Q: A tryptophan sits in a loop of the target, at a site that also takes in helices and a strand. What is this protein, and what is the binder?

A: The target is a recombinase from Mycobacteroides, possibly just one domain of it, and the binder is an antibody Fv. Every structure and binding outcome here is computed rather than measured.

Q: These are the starting sequences.

Target: MTTVTYTRAAQSSSKEIAGQQALCRDLCQRRGWEIATEYVDNGYGAFAHRPAFEAMVKAIESGQIQRVVIDAAYRISRSLADMNVFLDLTETHGVEVAIAQQALNAR

Binder: VH: DVKLQESGGGSVKLGGSLKLSCVVSGFTISDYTMSWVRQTPEKRLELVAVIWDEEDLTYYPDNVKGRFTISRDNAENTLYLQMSSLKSEDTALYYCAREKQFQYYLDYWGQGTSVTVSS VL: DIQLTQSPASLAVSLGQRATISCRASQSRIYNGFFFMHWYQHKPGQPPKLLIKYVIKLASGVPARFSGSGSGTDFTLNIHPVEEEDTATYYCQHGHNGLMTFGGGTKLEIK

This is the structural model for those sequences.
Amino acid sequence: MTTVTYTRAAQSSSKEIAGQQALCRDLCQRRGWEIATEYVDNGYGAFAHRPAFEAMVKAIESGQIQRVVIDAAYRISRSLADMNVFLDLTETHGVEVAIAQQALNAR
Amino acid sequence: DVKLQESGGGSVKLGGSLKLSCVVSGFTISDYTMSWVRQTPEKRLELVAVIWDEEDLTYYPDNVKGRFTISRDNAENTLYLQMSSLKSEDTALYYCAREKQFQYYLDYWGQGTSVTVSS
Amino acid sequence: DIQLTQSPASLAVSLGQRATISCRASQSRIYNGFFFMHWYQHKPGQPPKLLIKYVIKLASGVPARFSGSGSGTDFTLNIHPVEEEDTATYYCQHGHNGLMTFGGGTKLEIK
């Protein structure tokens, strides 16, 4: 199962991106998931055109991705409508969405 | 057609044991996260056990941990809940329910099987 | 742990009017997953039925008179127009990997 991460900072910040990646990598390590790609949009707001997010969406549509890991839901969108569009996409393509800040320590 | 059917409920004395079963059809049980949820006499819904579709990882809330064991038989498409050291607060209608991992909701539930714990 | 408080505990609504059921998540823990709020309908003698997933998305086969909304810690189920068949207990549920918390339930009666 191909697992990817997505991280985004509205203002350019290597430190913020590294912090998000650390949470996503920790969840993946604890679950035994190997990360194939880390998608990063550093300096892009939630309503901007986000190159890494768009690339990830295309990879989902082509069946290349089976799991997306994010630290928090609002990395995708702060709008319920936009988030539901993304969740419809992932559901249609059988893609699991895991959120590190809400994941259990179930081992 | 997705169906879940619980069985094995009944009356049992304090400190007793009971094993519940849930036979599923219309899907392969090993492809899904399965849960036991109970409805108390006060009509509250409570999660009592989860078994994930990968690695047979399990979760129990503190009030049943060490007393309840969830398990499955993938060849028989059957989920189990072994209950021991039963208490009066375990009196409830027990449902099995299905979740595909990381959907965070239960899309199909069984009809439930009643457990009564009496002194 | 997230605690969910539903209000009211019960309500009676005239046929054709609007029923509004509230679910409030506790502030004892900070969660970024407010999108993982779901609603169930439970009629006597039937299994619980998923109505709404992800705050606003109707489950398959659920009529459009059901709708959900919410933000932050406050979430709402609306039924408009209310029909006789809507007599049931409604539960909100917050879910994340391995933890599911249910609200206390709201009993809806058609008067």

How are the residues named?

A: Binder residues carry H: for the heavy chain or L: for the light, numbered sequentially along each chain rather than by an antibody scheme. Target residues have no prefix, so that tryptophan is W33. Each step edits the current lead, initially the starting design, and is compared with it.

Q: What happens with H:F102Y and L:H94Y?

A: The pair is predicted to bind worse. H:F102 in CDR-H3 rests on W33, E96 and A98, while L:H94 in CDR-L3 only grazes Q102. The variant has no reliable pose. An added hydroxyl may suit the largely nonpolar patch at W33 poorly, but either edit could be responsible.

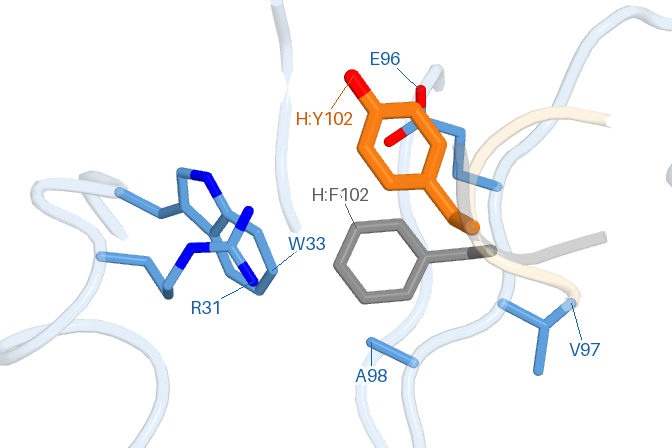
H:F102Y laid onto the earlier pose near W33, E96 and A98, with the old side chain gray, the new one orange and target residues blue. The close-ups each come from a single predicted structure, whose polar contacts are dashed; the text counts only contacts that most of the models share.

Q: And H:F102Y with L:N32R?

A: This also scores below the current lead. L:N32 in CDR-L1 lies against Y74, and arginine is longer and charged. The new contacts are too uncertain to read. Suspicion falls on the tyrosine shared by both steps, though it is never tested alone.

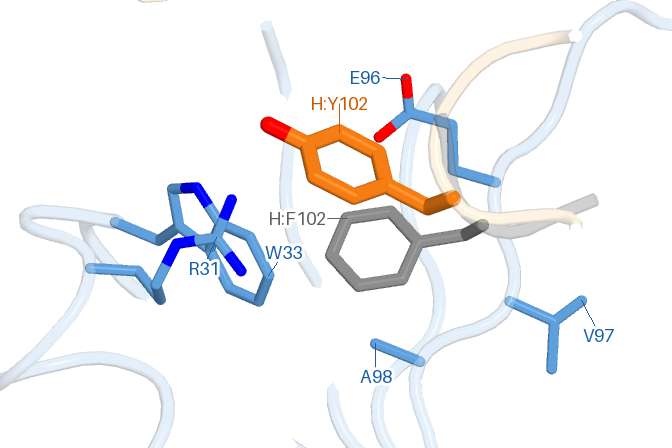
H:F102Y laid onto the earlier pose, beside R31, W33, E96 and A98.

Q: What does L:F35Q do?

A: The modelled interaction gets weaker. This CDR-L1 phenylalanine covers L80 and M83 on a target helix, and glutamine yields no dependable pose. A polar amide is probably a poor partner for those greasy side chains.

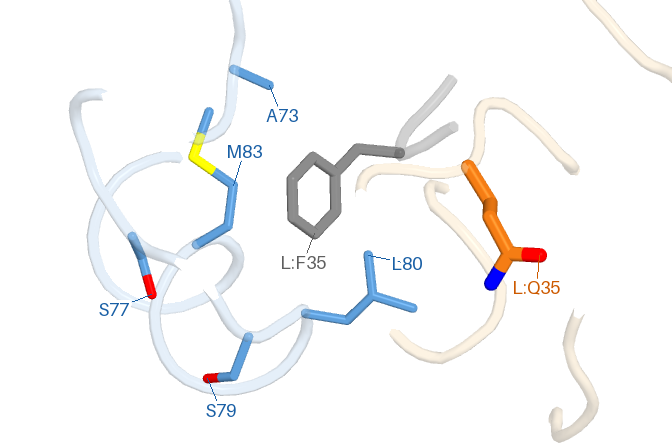
L:F35Q with A73, L80 and M83.

Q: How about H:L57N with L:N97Q?

A: Together they are predicted to be beneficial, and both enter the current lead. In CDR-H2, H:L57 leans on R107; asparagine keeps that contact, adds A106 and hydrogen-bonds to the A106 backbone. In CDR-L3, L:N97 only brushes Q102, A103 and L104. The longer glutamine lies against Q102 and L104 and hydrogen-bonds to the Q101 backbone, while its own backbone bonds to Q102 and N105.

Elsewhere, L:K57 gains a salt bridge with E91 and L:H96 a hydrogen bond to Q102. Amides plausibly suit this stretch of accessible backbone, but the credit cannot be divided.

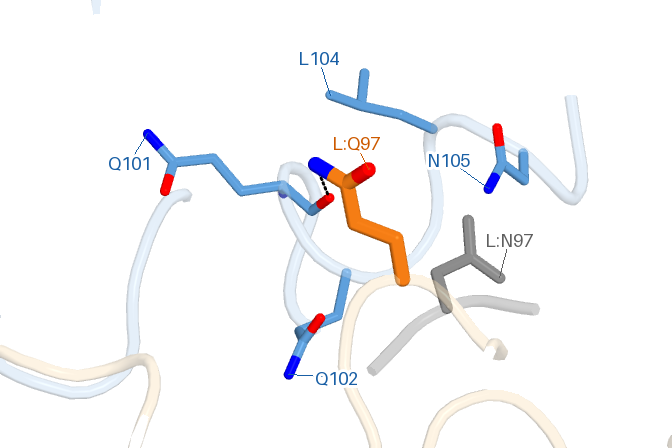
L:N97Q near Q101, Q102, L104 and N105, with the old binder laid onto the new pose.

Q: What about L:F35L and L:G98R?

A: They are predicted to be neutral and are not kept. L:F35 now touches A73 and M83, and leucine retains only M83. In CDR-L3, arginine replaces a glycine that skims Q102 and hydrogen-bonds to N105. Meanwhile H:W52 loses A106 and L:Q97 loses L104. Gains and losses may cancel, and leucine preserves the nonpolar character that glutamine lacks.

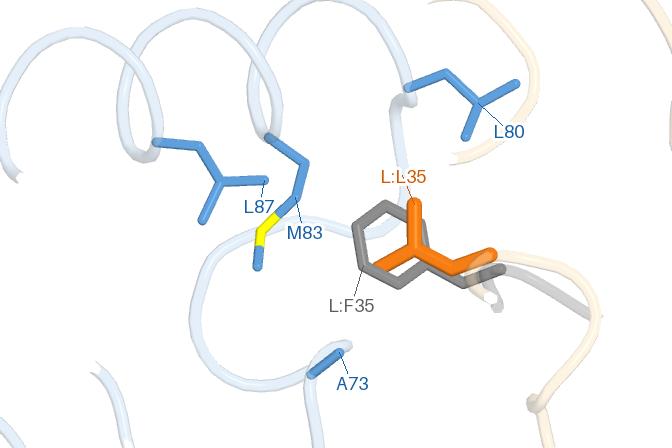
L:F35L among A73, L80, M83 and L87.

Q: What comes of H:F102G with L:N32H?

A: The design is predicted to bind far worse, with no trustworthy pose. In the current lead, H:F102 nestles against R31, W33 and A103, whereas L:N32 has only glancing contacts around Y74. Glycine removes the whole ring and loosens the loop, making it the likelier cause, though the histidine may contribute.

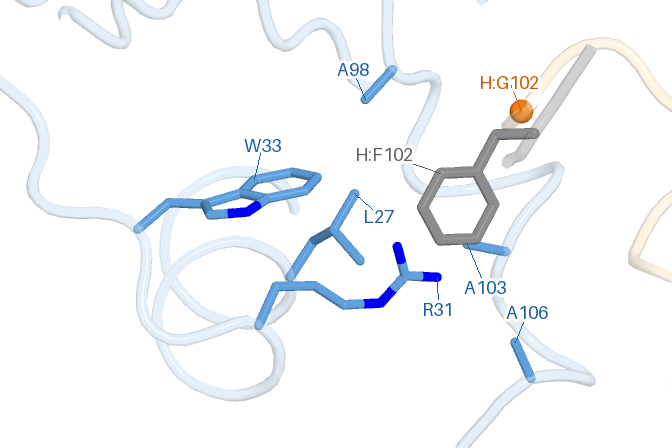
H:F102G with L27, R31, W33 and A103.

Q: How does H:Q101E fare?

A: It scores above the current lead and is carried forward. This CDR-H3 glutamine makes little contact with R31 or E96. Glutamate, similar in shape but negative, forms a salt bridge with the helical R31, while H:D53 loses its own bridge to that arginine. The new pairing apparently outweighs both that loss and the like charge of nearby E96.

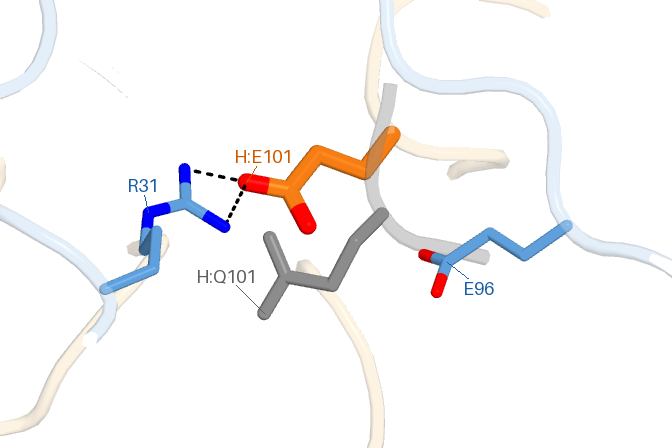
H:Q101E with R31 and E96.

Q: What is the effect of L:V55W?

A: It is predicted to be strongly deleterious. The CDR-L2 valine sits against L80, and tryptophan leaves the pose unresolved. Both are hydrophobic, so size is the probable issue: there may be no room for an indole against this helix.

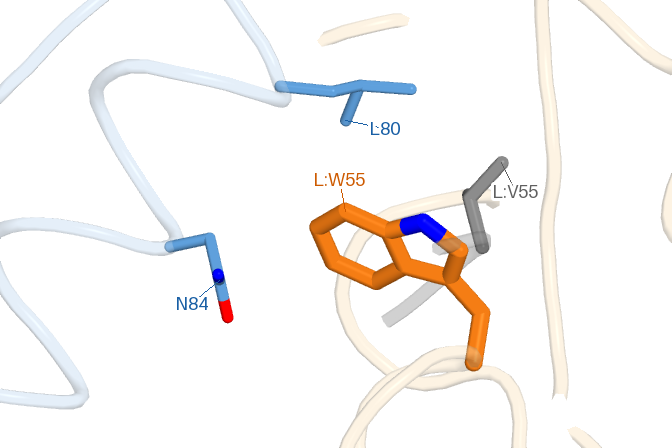
L:V55W beside L80 and N84.

Q: And H:F102P with L:F36Y?

A: The modelled interaction gets much weaker. By now H:F102 contacts L27, W33, A98, I99, Q102 and A103, and its backbone hydrogen-bonds to Q102. L:F36 in CDR-L1 meets A73, I99 and Q102. No credible pose emerges for the variant. Proline removes the aromatic ring and constrains the backbone, and tyrosine brings a hydroxyl toward nonpolar residues; either could do damage.

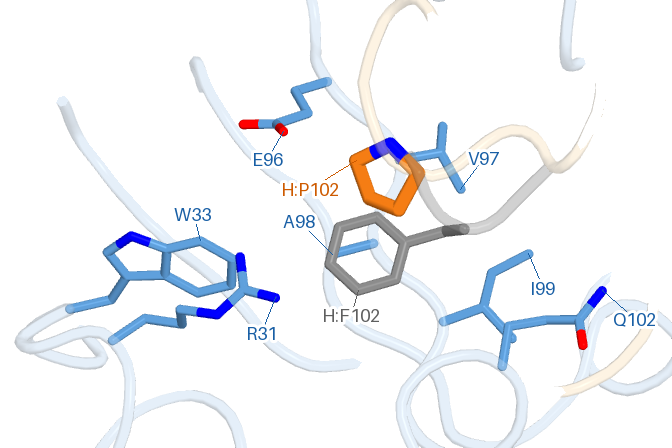
H:F102P laid onto the earlier pose, near W33, A98, I99 and Q102.

Q: What do L:I56P and L:H96T do?

A: They score far below the current lead, and the binder cannot be placed with confidence. L:I56 in CDR-L2 lies on L80 and N84, and L:H96 in CDR-L3 hydrogen-bonds to Q102. Proline may distort its loop and threonine may be too short to reach, but their effects are not separated.

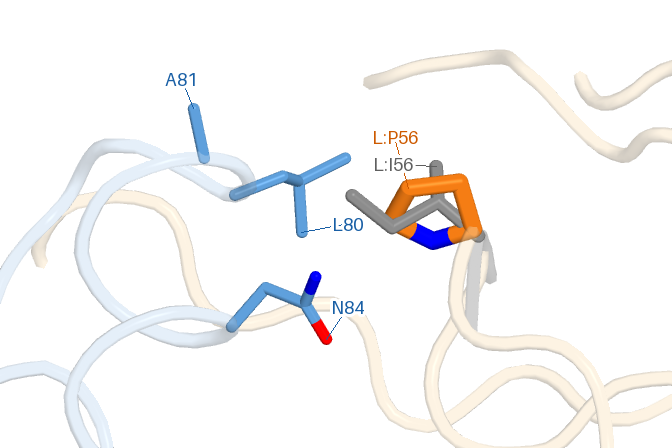
L:I56P laid onto the earlier pose, next to L80, A81 and N84.

Q: What happens with L:L99R?

A: It is predicted to be helpful and joins the current lead. Neither leucine nor arginine at this CDR-L3 position has a persistent target contact, and L:F34 loses its contact with L80. The contacts do not explain the gain.

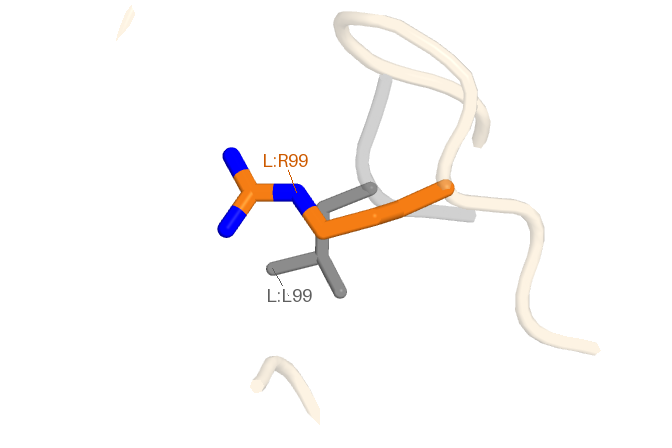
L:L99R, with no target residue close enough to be drawn.

Q: How about H:E99I with H:Q103L?

A: The modelled interaction gets stronger, so both CDR-H3 edits are kept. Position H:99 makes no lasting target contact before or after. H:Q103 hydrogen-bonds to the backbone of V97 in the strand, and leucine gives that up for a light touch on the target's I99. H:N57 gains contact with L104, while L:H96 stops packing against Q102. Two more hydrophobic residues might help the loop settle, but the contacts offer no clear explanation.

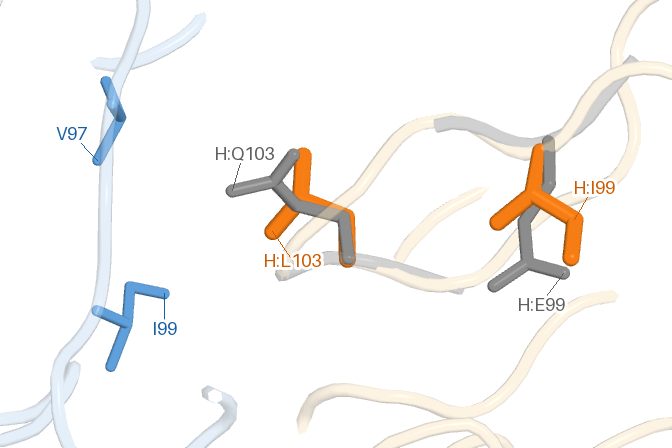
H:Q103L and H:E99I, with the target's V97 and I99.

Q: What does L:I30N change?

A: It is predicted to be harmless, with no gain, and is not adopted. Neither side chain at this CDR-L1 position steadily engages the target, which probably explains the tolerance.

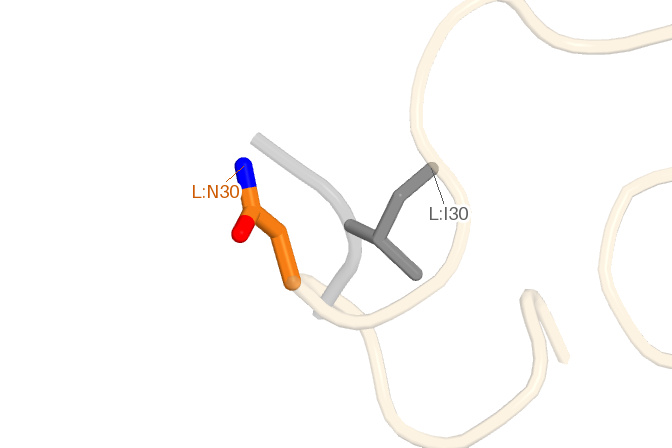
L:I30N, with no target residue near enough to show.

Q: And H:Y104F with L:F36L?

A: The combination is predicted to be harmful. H:Y104 in CDR-H3 rests on Q102 and hydrogen-bonds to its backbone; phenylalanine, lacking the hydroxyl, keeps only the packing. L:F36 covers I99 and Q102, whereas leucine merely grazes Q102. L:G95 also loses its backbone hydrogen bond to Q102, although L:F35 picks up A73. A looser hold on Q102 is a plausible cause, and both edits could share in it.

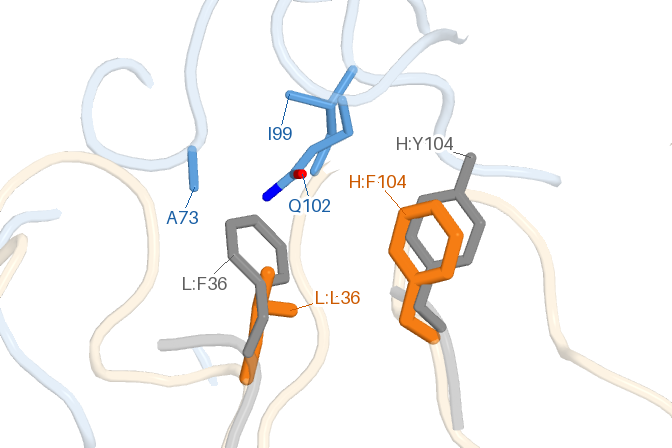
L:F36L and H:Y104F around A73, I99 and Q102.

Q: How does L:H96W fare?

A: It scores about level with the current lead, which stays. Histidine's hydrogen bond to Q102 gives way to tryptophan stacked against Q101 and Q102, and L:Q97 gains a backbone hydrogen bond to Q102. These seem to compensate, so histidine's own bond looks replaceable.

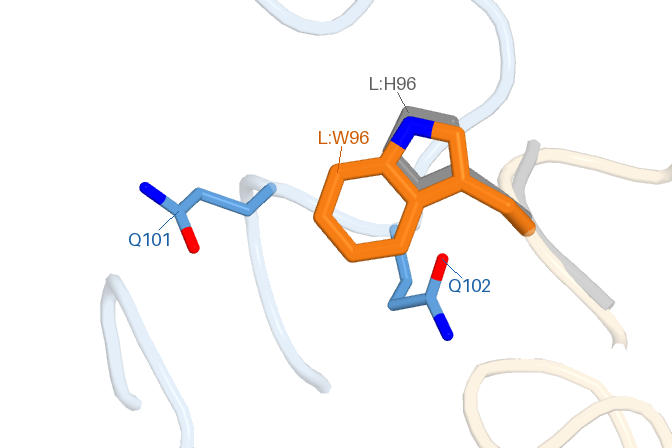
L:H96W with Q101 and Q102.

Q: What about L:Y31D with L:N32L?

A: The pair is predicted to be neutral and is left out. In CDR-L1, L:Y31 has no consistent contact, while aspartate touches Y74 and hydrogen-bonds to Q101. L:N32 skims Y74, while leucine settles on Q101. L:Q97 again gains a backbone bond to Q102. Why these extra contacts bring no predicted benefit is unclear.

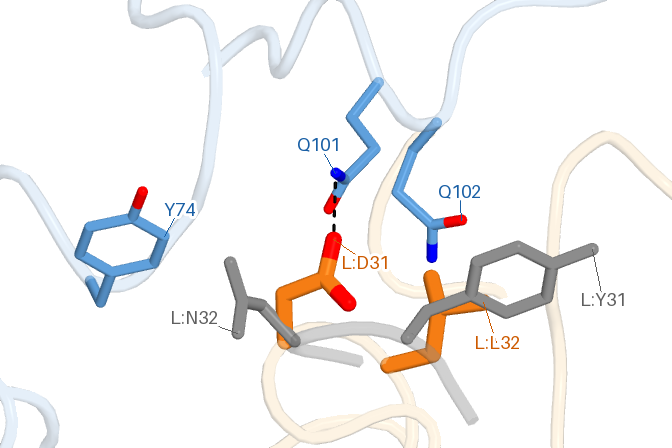
L:Y31D and L:N32L near Y74, Q101 and Q102, with the old binder laid onto the new pose.

Q: Which design comes out best overall?

A: The one carrying H:L57N, H:E99I, H:Q101E, H:Q103L, L:N97Q and L:L99R. It is predicted to bind far better than the start, and its interface is modelled with confidence.

Its sequence is: VH: DVKLQESGGGSVKLGGSLKLSCVVSGFTISDYTMSWVRQTPEKRLELVAVIWDEEDNTYYPDNVKGRFTISRDNAENTLYLQMSSLKSEDTALYYCARIKEFLYYLDYWGQGTSVTVSS VL: DIQLTQSPASLAVSLGQRATISCRASQSRIYNGFFFMHWYQHKPGQPPKLLIKYVIKLASGVPARFSGSGSGTDFTLNIHPVEEEDTATYYCQHGHQGRMTFGGGTKLEIK

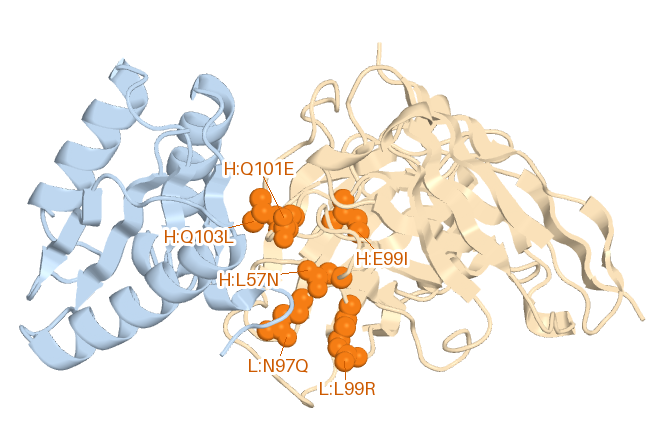
The whole final complex, with the target pale blue, the binder pale orange and side chains that differ from the start as orange spheres.

Q: What does this target want from a binder?

A: The predictions favor phenylalanine at H:102, against W33 and its neighbors, with an acid at H:101 to meet R31. Around Q101 and Q102 they favor rings and hydrogen-bonding groups: H:Y104, L:F36, L:Q97, the L:G95 backbone, and histidine or tryptophan at L:96. H:W52 and H:N57 cover L104.

The helical face bearing L80, M83 and L87 suits nonpolar side chains: phenylalanine or perhaps leucine at L:35, the ring of L:Y54, and compact L:V55 and L:I56. Beside them, the framework residue L:K53 pairs with E91 and L:K57 with D88, though neither lysine is varied. The predictions also favor L:R99 and the pair H:I99 and H:L103, for reasons the contacts leave open.

They disfavor polar glutamine at L:35 and bulky tryptophan at L:55. On the less direct evidence of paired edits, they also argue against replacing H:F102 or L:F36, removing the H:Y104 hydroxyl, and combining proline at L:56 with threonine at L:96.